# Design review: a minibinder for a zinc ribbon domain-containing protein

An arginine on a target loop stood out at this site, surrounded by side chains from two helices of the 69-residue starting minibinder. The target was a zinc ribbon domain-containing protein.

Target sequence: MVSESYRYVGPPELKAVVRPDRGGCRISSAEEFASWVERSATELGEPFTFVVDLDCVLHLAPRRSEHVACAGGEAVLGAGEISFTCEAGRWGVGDVSNQSTGYCPDVGSWAAVAEALDRAGLSRPPGFTHEVVFRRCPGCQQHNIVREDDFFCVFCGSDLPETWNVDPSS

Starting binder: MSEERRQYKEQLARQIRSLLRQFQGTTDPDERQFLRRIIESLLDEVEFTGDLSPADYRFIRDTRRAIAQ

The predicted pose of the binder on its target:
């Protein structure tokens, strides 16, 4: 099954200054995660920025890192914020979201995120602990966050689609 | 600053103000925490656009204060 990919949908100039060779830290195994934790111990009290690359591999960057920078400018299979817990010497995911306005990933991106987390050897919840619903308004083209099934554009009041539509290849 | 970045900041600010009204209109702690996380992420995006004016800094400060309760 081919996972949906998400391209950057923020201002092009923010993508243009991204250094592709300076993306987030790639984590493809429990061993790599453990090494990353050792380098990151002073920052573990705050959530991290993550993307899942097109090979379905987790990349981590500090909070206040833009997702497009974490992705090295590339399209992603998922993007959001993540925190970690350690219980009895075992690492796991605390909170995990699809919260990225630069990529606006659908809630359905969880399948790819879960696979990437499994590859990293992390215990994880069965879904996003914090789900964000993104839609593009067909009337004014603005990106919306939909709250409480209220499918109306906050900018112009037009109806928002029932299915994810942020990046219609045009 | 480019017109595209200026427009992006304004669009983010409008979304933030809309979410802040929802935050201030609910007493449900789970809803308030959910909205706080979204608003904080959007404020980070405003800061990332760069070239912040004094009005931008005041907006960010005041919004953070409001969601901290």
């Amino acid at each position: 099954m081919v996972s949906e990919s998400y391209r950057y949908v923020g201002p092009p100039e923010l993508k243009a200054v991204v250094r592709p060779d300076r993306g987030g830290c790639r984590i493809s195994s429990a061993e790599e995660f453990a090494s990353w934790v050792e380098r990151s111990a002073t920052e573990l009290g705050e959530p991290f920025t993550f993307v899942v690359d097109l090979d379905c591999v987790l990349h981590l960057a500090p909070r206040r890192s833009e997702h497009v920078a974490c992705a090295g400018g590339e399209a992603v299979l998922g993007a959001g914020e993540i925190s970690f817990t350690c219980e009895a010497g075992r690492w796991g995911v605390g909170d995990v979201s699809n919260q990225s306005t630069g990529y606006c990933p659908d809630v359905g991106s969880w399948a790819a995120v879960a696979e990437a987390l499994d590859r990293a050897g992390l215990s994880r919840p069965p879904g996003f602990t914090h789900e964000v619903v993104f839609r593009r308004c067909p009337g004014c083209q603005q990106h919306n966050i939909v709250r409480e099934d209220d499918f109306f554009c906050v900018f112009c009041g037009s109806d928002l689609p029932e299915t994810w539509n942020v990046d219609p290849s045009s | 600053m480019s017109e595209e970045r200026r427009q992006y900041k304004e669009q983010l600010a409008r979304q933030i103000r809309s979410l802040l009204r929802q935050f201030q209109g609910t007493t449900d702690p789970d809803e308030r925490q959910f909205l706080r996380r979204i608003i904080e992420s959007l404020l980070d995006e405003v800061e990332f656009t760069g070239d912040l004016s004094p009005a931008d800094y005041r907006f960010i400060r005041d919004t953070r204060r409001a969601i901290a309760q």

All structures and outcomes here were predicted by models, and none was tested experimentally. Each binder mutant was made from, and compared with, the best design so far, called the reference. Mutations were carried forward only when a mutant became the reference.

## The target's 142–155 segment and its flanks

Mutant 1 changed glutamine 15 to asparagine, serine 41 to asparagine and aspartate 44 to proline. The glutamine had grazed target residues 143–145, Val154 and Phe155, the serine had hydrogen-bonded to target Gln99, and the aspartate had brushed target Arg63 and Arg64. The mutant scored far below the reference. It could not be placed reliably, perhaps because proline disrupted helix 2, although either asparagine could have contributed.

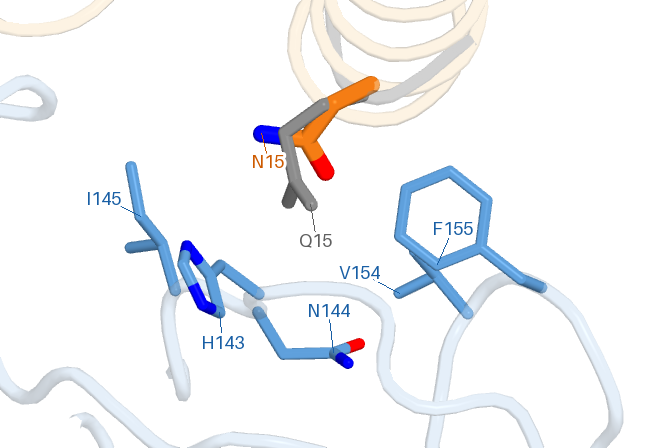
Glutamine 15 to asparagine, overlaid on the reference pose, with the old side chain gray, the new one orange and target His143, Asn144, Ile145, Val154 and Phe155 blue. Only one of the repeated predictions is pictured each time, with dashes for its possible hydrogen bonds; some don't hold up in repeat predictions, and the text doesn't count them.

Mutant 2 combined alanine 13 to glutamate, leucine 20 to alanine and phenylalanine 34 to isoleucine. Only the phenylalanine had made steady contacts, with target His130, Glu131 and Arg147. The score was essentially unchanged. Isoleucine kept only His130, while binder Ile38 gained target Val132 and Arg147, possibly compensating.

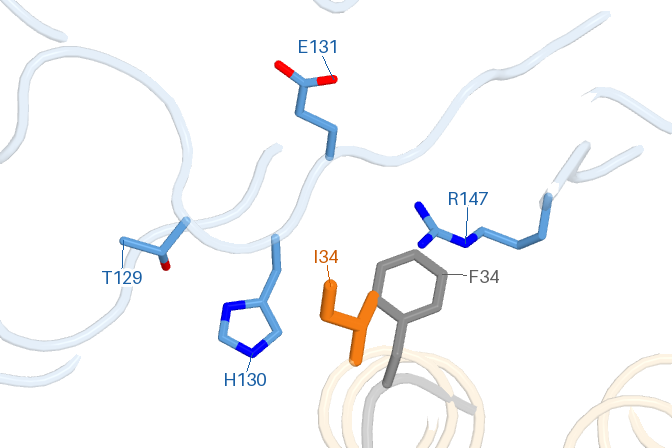
Phenylalanine 34 to isoleucine, beside target His130, Glu131 and Arg147.

Mutant 3 took arginine 5 to leucine and leucine 19 to phenylalanine in helix 1, where the old residues had rested on target Glu13 and Arg147, respectively. The calculation favored it, and it became the reference. Binder Leu5 lay against target Pro11, Glu13 and Leu14, and binder Phe19 spanned target Ile145 and Arg147. Both plausibly buried more nonpolar surface, though neither was tested alone.

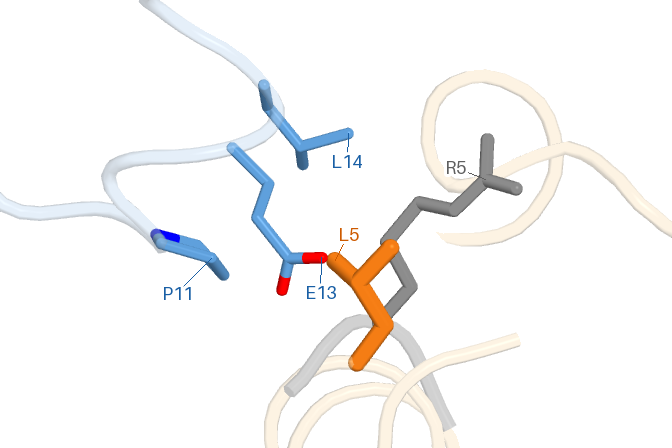
Arginine 5 to leucine, beside target Pro11, Glu13 and Leu14.

Mutant 4 paired glutamine 11 to asparagine with glutamate 40 to arginine. The glutamine had hydrogen-bonded to target Gln142 and touched Phe155, while the glutamate had no steady partner. The pair was expected to hurt. Asparagine kept both partners and added a bond to the target His143 backbone, so its contacts did not explain the decline. Arginine, still without a target contact, may have been responsible.

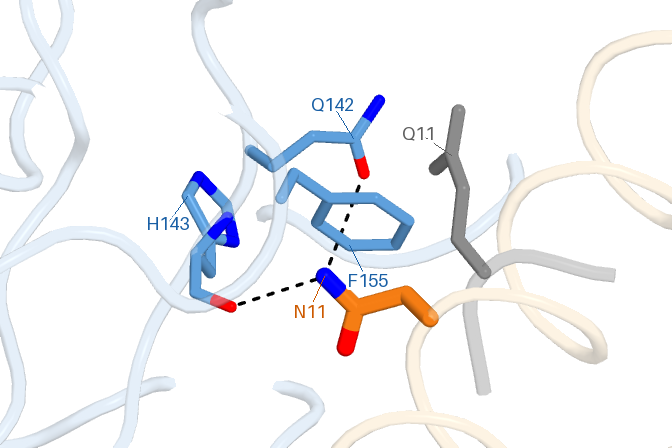
Glutamine 11 to asparagine, beside target Gln142, His143 and Phe155.

## The target's Pro11 patch and Gln99–His130 surface

Mutant 5 changed glutamate 4 to glutamine, tyrosine 8 to aspartate and leucine 35 to tyrosine. On the target, the glutamate had sat near Glu13, the tyrosine on Pro11 and Leu14, and the leucine on Arg147. It was far inferior by the score. The binder adopted a different pose, with positions 4 and 8 disengaged and its Tyr35 meeting target Gln99 and Thr101. Replacing a ring with a charge beside a nonpolar patch may have removed an anchor.

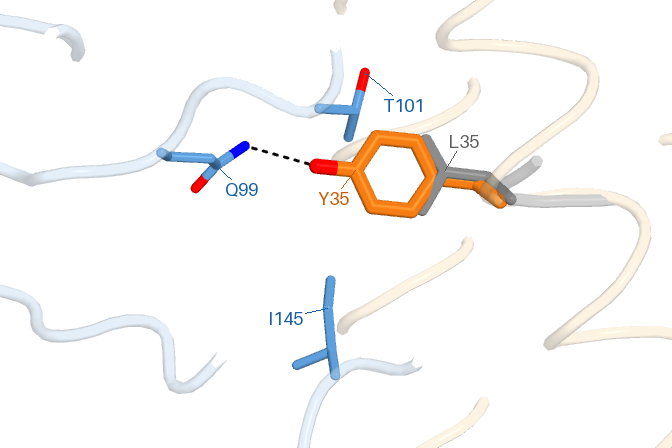
Leucine 35 to tyrosine, with the old binder overlaid on the new pose, beside target Gln99, Thr101 and Ile145.

In mutant 6, leucine 5 went to isoleucine and arginine 37 to serine. The leucine had covered the target's Pro11 patch, and the arginine had leaned on target His130 while its backbone bonded to Gln99. The calculation strongly disfavored the pair. Isoleucine kept the same partners, whereas serine added a bond to Gln99 but left His130. That lost packing, or the lower helix propensity of both replacements, could have mattered.

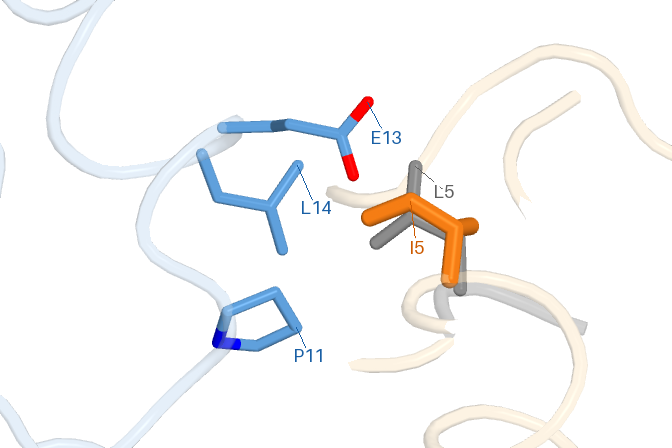
Leucine 5 to isoleucine, beside target Pro11, Glu13 and Leu14.

Mutant 7 carried arginine 37 to leucine, glutamate 45 to glutamine and arginine 64 to glutamate. The first had contacted target Gln99 and His130, the second had touched target Thr101 near Glu66, and the third had approached the target's own Arg64. It scored level with the reference. Leucine retained both partners, glutamine hydrogen-bonded to Glu66, and glutamate made no lasting contact. Relieving like-charge pairings brought no net gain in this combination.

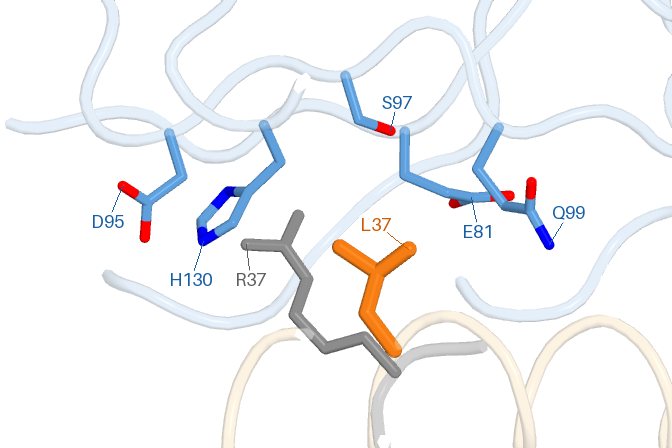
Arginine 37 to leucine, beside target Asp95, Gln99 and His130.

## The target's Gln142–Ile145 strand and nearby loops

Mutant 8 changed arginine 14 to valine and glutamine 15 to aspartate. Both had touched target Phe155, and they had hydrogen-bonded to the target backbone at Phe155 and Ile145, respectively. The result fell far below the reference. Valine lay against target Val154 and Phe155, but aspartate made only glancing contact. Shorter and unable to donate a side-chain hydrogen bond, it probably suited the strand poorly.

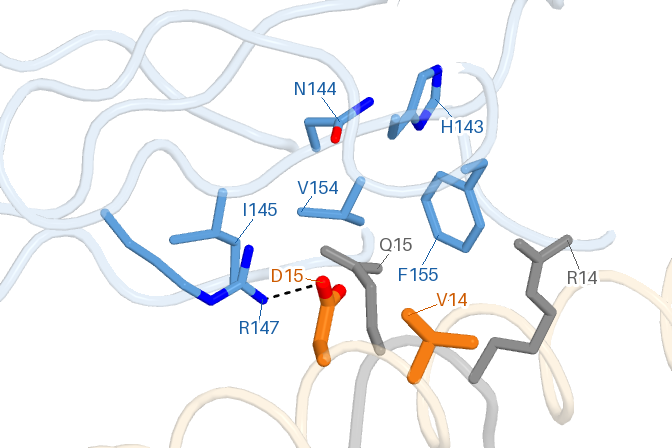
Glutamine 15 to aspartate and arginine 14 to valine, beside target Ile145, Arg147, Val154 and Phe155.

Mutant 9 combined glutamate 4 to threonine, near target Glu13, with phenylalanine 19 to tyrosine, where the ring had covered target Ile145 and Arg147. It was inferior by the score. Threonine touched Glu13, tyrosine traded the ring's packing for a bond to the Ile145 backbone, and binder Arg14 lost target Phe155. Accommodating the hydroxyl may have displaced helix 1.

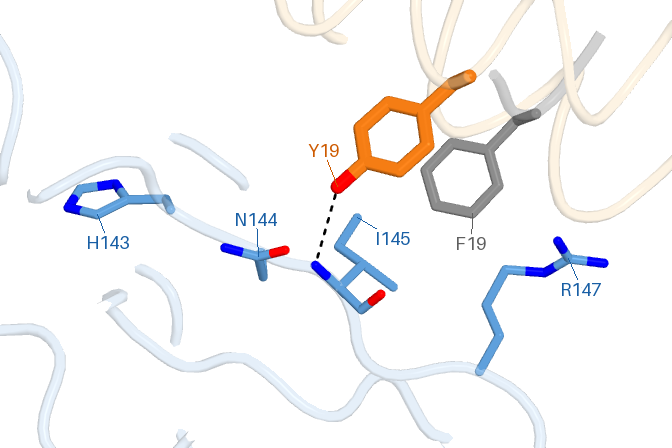
Phenylalanine 19 to tyrosine, beside target His143, Asn144, Ile145 and Arg147.

Mutant 10 took arginine 14 to lysine, leucine 35 to methionine and isoleucine 38 to phenylalanine. The arginine had held target Phe155, the leucine target Arg147, and the isoleucine both Ile145 and Arg147. These mutations were expected to hurt considerably. Lysine bonded to the target Val154 backbone, methionine scarcely reached Arg147, and phenylalanine met target Gln99, Val132 and Ile145. Binder Gln22 also lost Arg147, suggesting that the cluster around it had loosened.

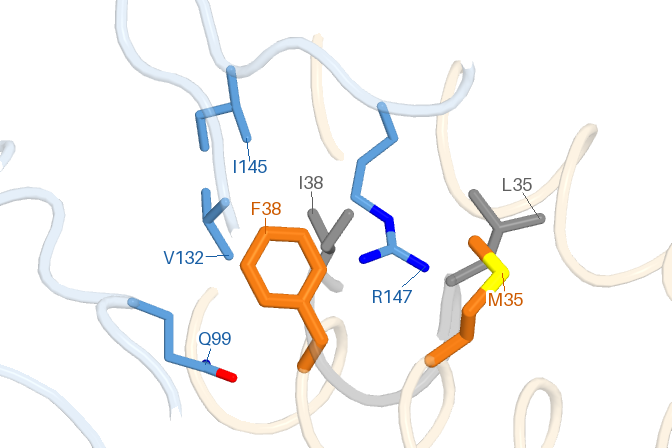
Isoleucine 38 to phenylalanine and leucine 35 to methionine, beside target Gln99, Val132, Ile145 and Arg147.

Mutant 11 changed serine 2 to glycine and glutamine 11 to leucine, replacing the hydrogen-bond partners of target Glu13 and Gln142, respectively. It was heavily disfavored by the calculation. Leucine still touched target Gln142 and Phe155, but both hydrogen bonds disappeared, and packing alone apparently could not replace them.

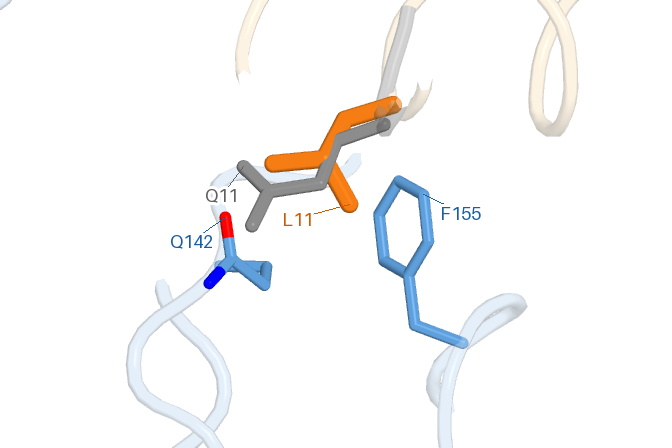
Glutamine 11 to leucine, beside target Gln142 and Phe155.

Mutant 12 combined glutamine 11 to asparagine, isoleucine 38 to leucine and serine 41 to valine. On the target, the glutamine had engaged Gln142 and Phe155, the isoleucine Ile145 and Arg147, and the serine Gln99. It scored above the reference and replaced it. Asparagine again added the target His143 backbone bond, leucine gained target Val132 and a backbone-mediated bond to Gln99, and valine stayed on Gln99. Since the same asparagine appeared in the disfavored mutant 4, the difference probably lay in helix 2, through improved packing or the absence of binder Arg40.

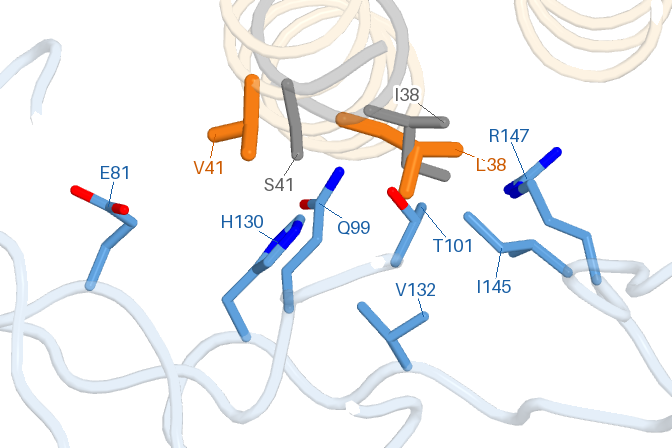
Isoleucine 38 to leucine and serine 41 to valine, beside target Gln99, Val132, Ile145 and Arg147.

## The target's Gln99–Thr101 loop

Mutant 13 changed asparagine 11 to valine, arginine 37 to lysine and valine 41 to tyrosine. The asparagine had bonded to target Gln142 and His143, the arginine had salt-bridged target Asp95 and touched His130, and the valine had rested on target Gln99. The mutant was far inferior by the score. No dependable pose emerged, leaving lost hydrogen bonding at position 11 and crowding at 41 as possible causes.

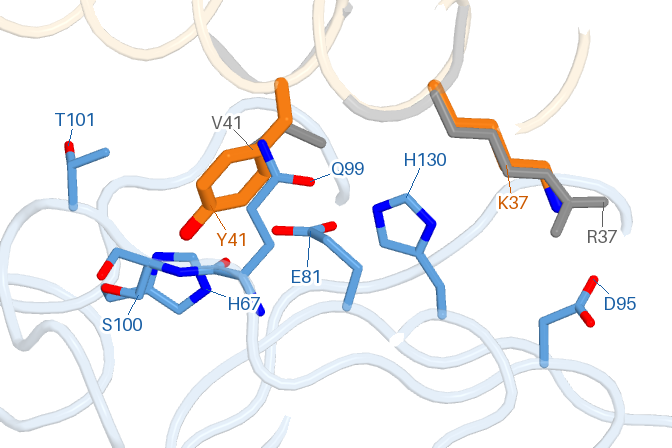
Valine 41 to tyrosine and arginine 37 to lysine, overlaid on the reference pose beside target Glu81, Asp95, Gln99 and His130.

Mutant 14 carried leucine 12 to histidine, glutamate 45 to aspartate and glutamate 47 to serine. The first two had contacted target Thr101, and the third had formed a salt bridge with target Arg64. The calculation showed no real preference. Histidine and aspartate both hydrogen-bonded to Thr101. Serine lost the bridge, but binder Asp44 gained contact with that arginine, perhaps offsetting the loss.

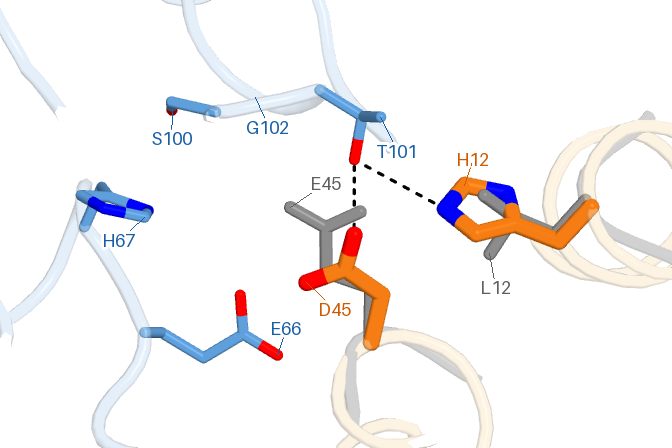
Glutamate 45 to aspartate and leucine 12 to histidine, beside target Glu66, His67 and Thr101.

In mutant 15, arginine 37 went to histidine and glutamate 45 to serine. The arginine had engaged target Asp95 and His130, and the glutamate had hydrogen-bonded to target Thr101. The pair was expected neither to help nor to hurt. Histidine kept His130 and serine only skimmed Thr101, suggesting that the lost polar contacts were dispensable.

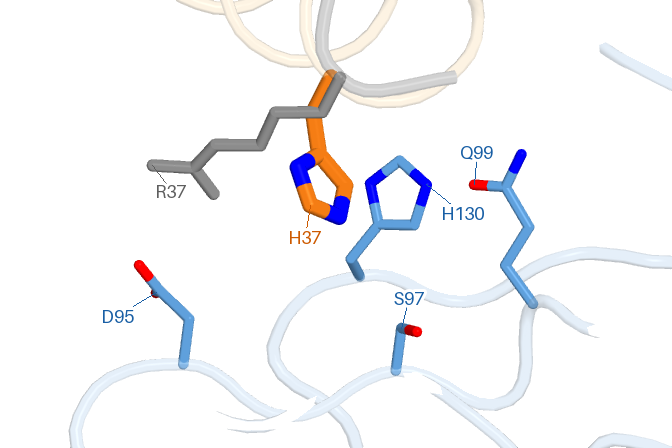
Arginine 37 to histidine, beside target Asp95, Gln99 and His130.

Mutant 16 changed leucine 35 to glycine, glutamate 45 to valine and arginine 64 to glutamate, at positions that had faced target Arg147, Thr101 and Arg64, respectively. It scored far below the reference. Its placement was too uncertain to assign contacts. Because binder positions 45 and 64 had tolerated changes, glycine was the likeliest cause, removing packing and weakening helix 2, though valine also suits helices poorly.

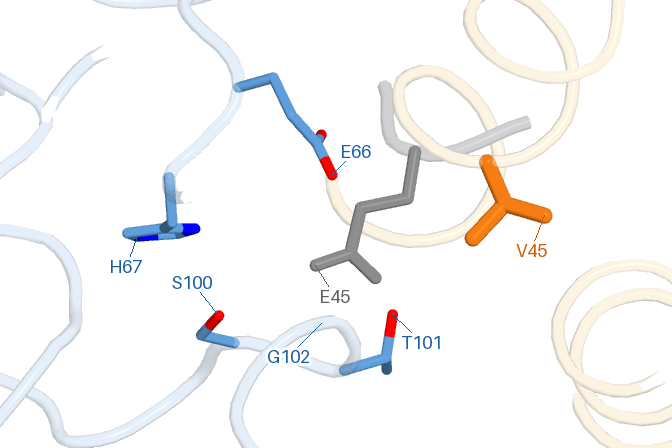
Glutamate 45 to valine, overlaid on the reference pose beside target Glu66, His67 and Thr101.

## The target's Arg64–Glu66 loop and other edges of the site

Mutant 17 took arginine 14 to tyrosine, phenylalanine 48 to leucine and threonine 49 to serine. The arginine had lain on target Phe155, the phenylalanine along target Arg64, Ser65 and Glu66, and the threonine just within reach of target Leu14. It was superior by the score and became the reference. Tyrosine covered target Val154 as well as Phe155, leucine kept the loop contacts, and serine remained peripheral. Broader aromatic packing was a plausible reason, but no mutation was isolated.

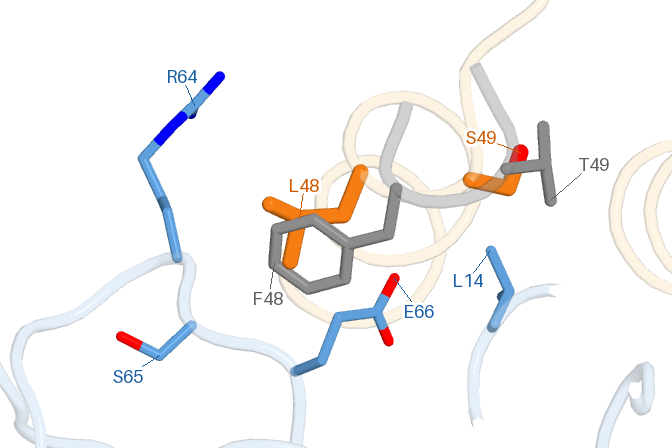
Phenylalanine 48 to leucine and threonine 49 to serine, beside target Leu14, Arg64, Ser65 and Glu66.

Mutant 18 combined phenylalanine 34 to valine, leucine 48 to tyrosine and arginine 64 to glutamine. The phenylalanine had touched target His130 and Arg147, the leucine had lined the target's 64–66 loop, and the arginine had sat near target Arg64. The calculation strongly disfavored it. Without a trustworthy pose, contacts could not explain why, especially as isoleucine at 34 and phenylalanine at 48 had been tolerated.

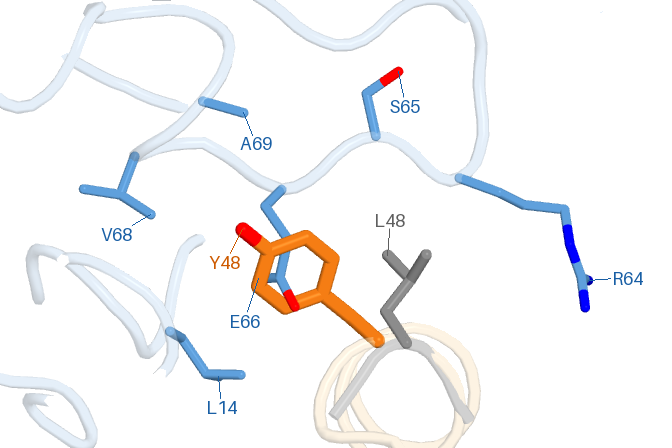
Leucine 48 to tyrosine, overlaid on the reference pose beside target Arg64, Ser65, Glu66 and Val68.

## The whole interface

Mutant 17 was the best design overall and scored far above the start. It carried the mutations of mutants 3, 12 and 17: binder Leu5, Asn11, Tyr14, Phe19, Leu38, Val41, Leu48 and Ser49.

Final binder: MSEELRQYKENLAYQIRSFLRQFQGTTDPDERQFLRRLIEVLLDEVELSGDLSPADYRFIRDTRRAIAQ

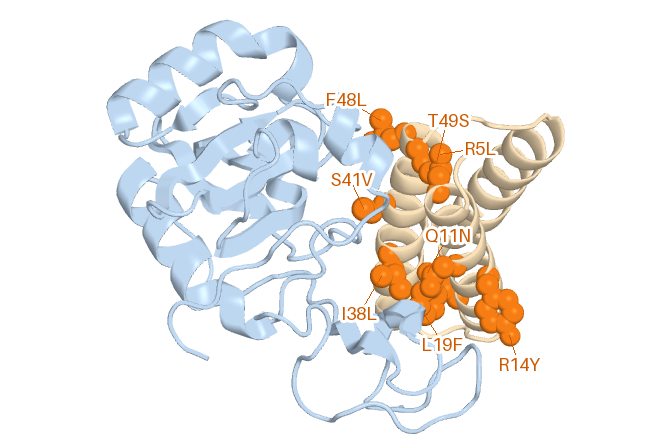
The final complex, with the target pale blue, the binder pale orange and side chains that differ from the start as orange spheres.

The predictions favored a nonpolar cluster around target Ile145 and Arg147, supplied by binder Phe19, Phe34, Leu35 and Leu38 and edged by binder Gln22 and Glu31. Along the target's 142–145 strand, they favored hydrogen-bonding amides at binder positions 11 and 15. On the flanks, the preferred design placed Leu5 and Tyr8 against target Pro11, Tyr14 against target Val154 and Phe155, compact Val41 against target Gln99, and Leu48 along the target's 64–66 loop. Binder position 45 accepted several polar residues, and 37 accepted side chains that still reached target His130.

The calculation disfavored designs with proline or glycine in helix 2, aspartate at 8 or 15, a nonpolar residue at 11, tyrosine at 19, or aromatic bulk at 35, 38 or 41. Every mutant contained several mutations, so each of these single-position preferences remained an inference.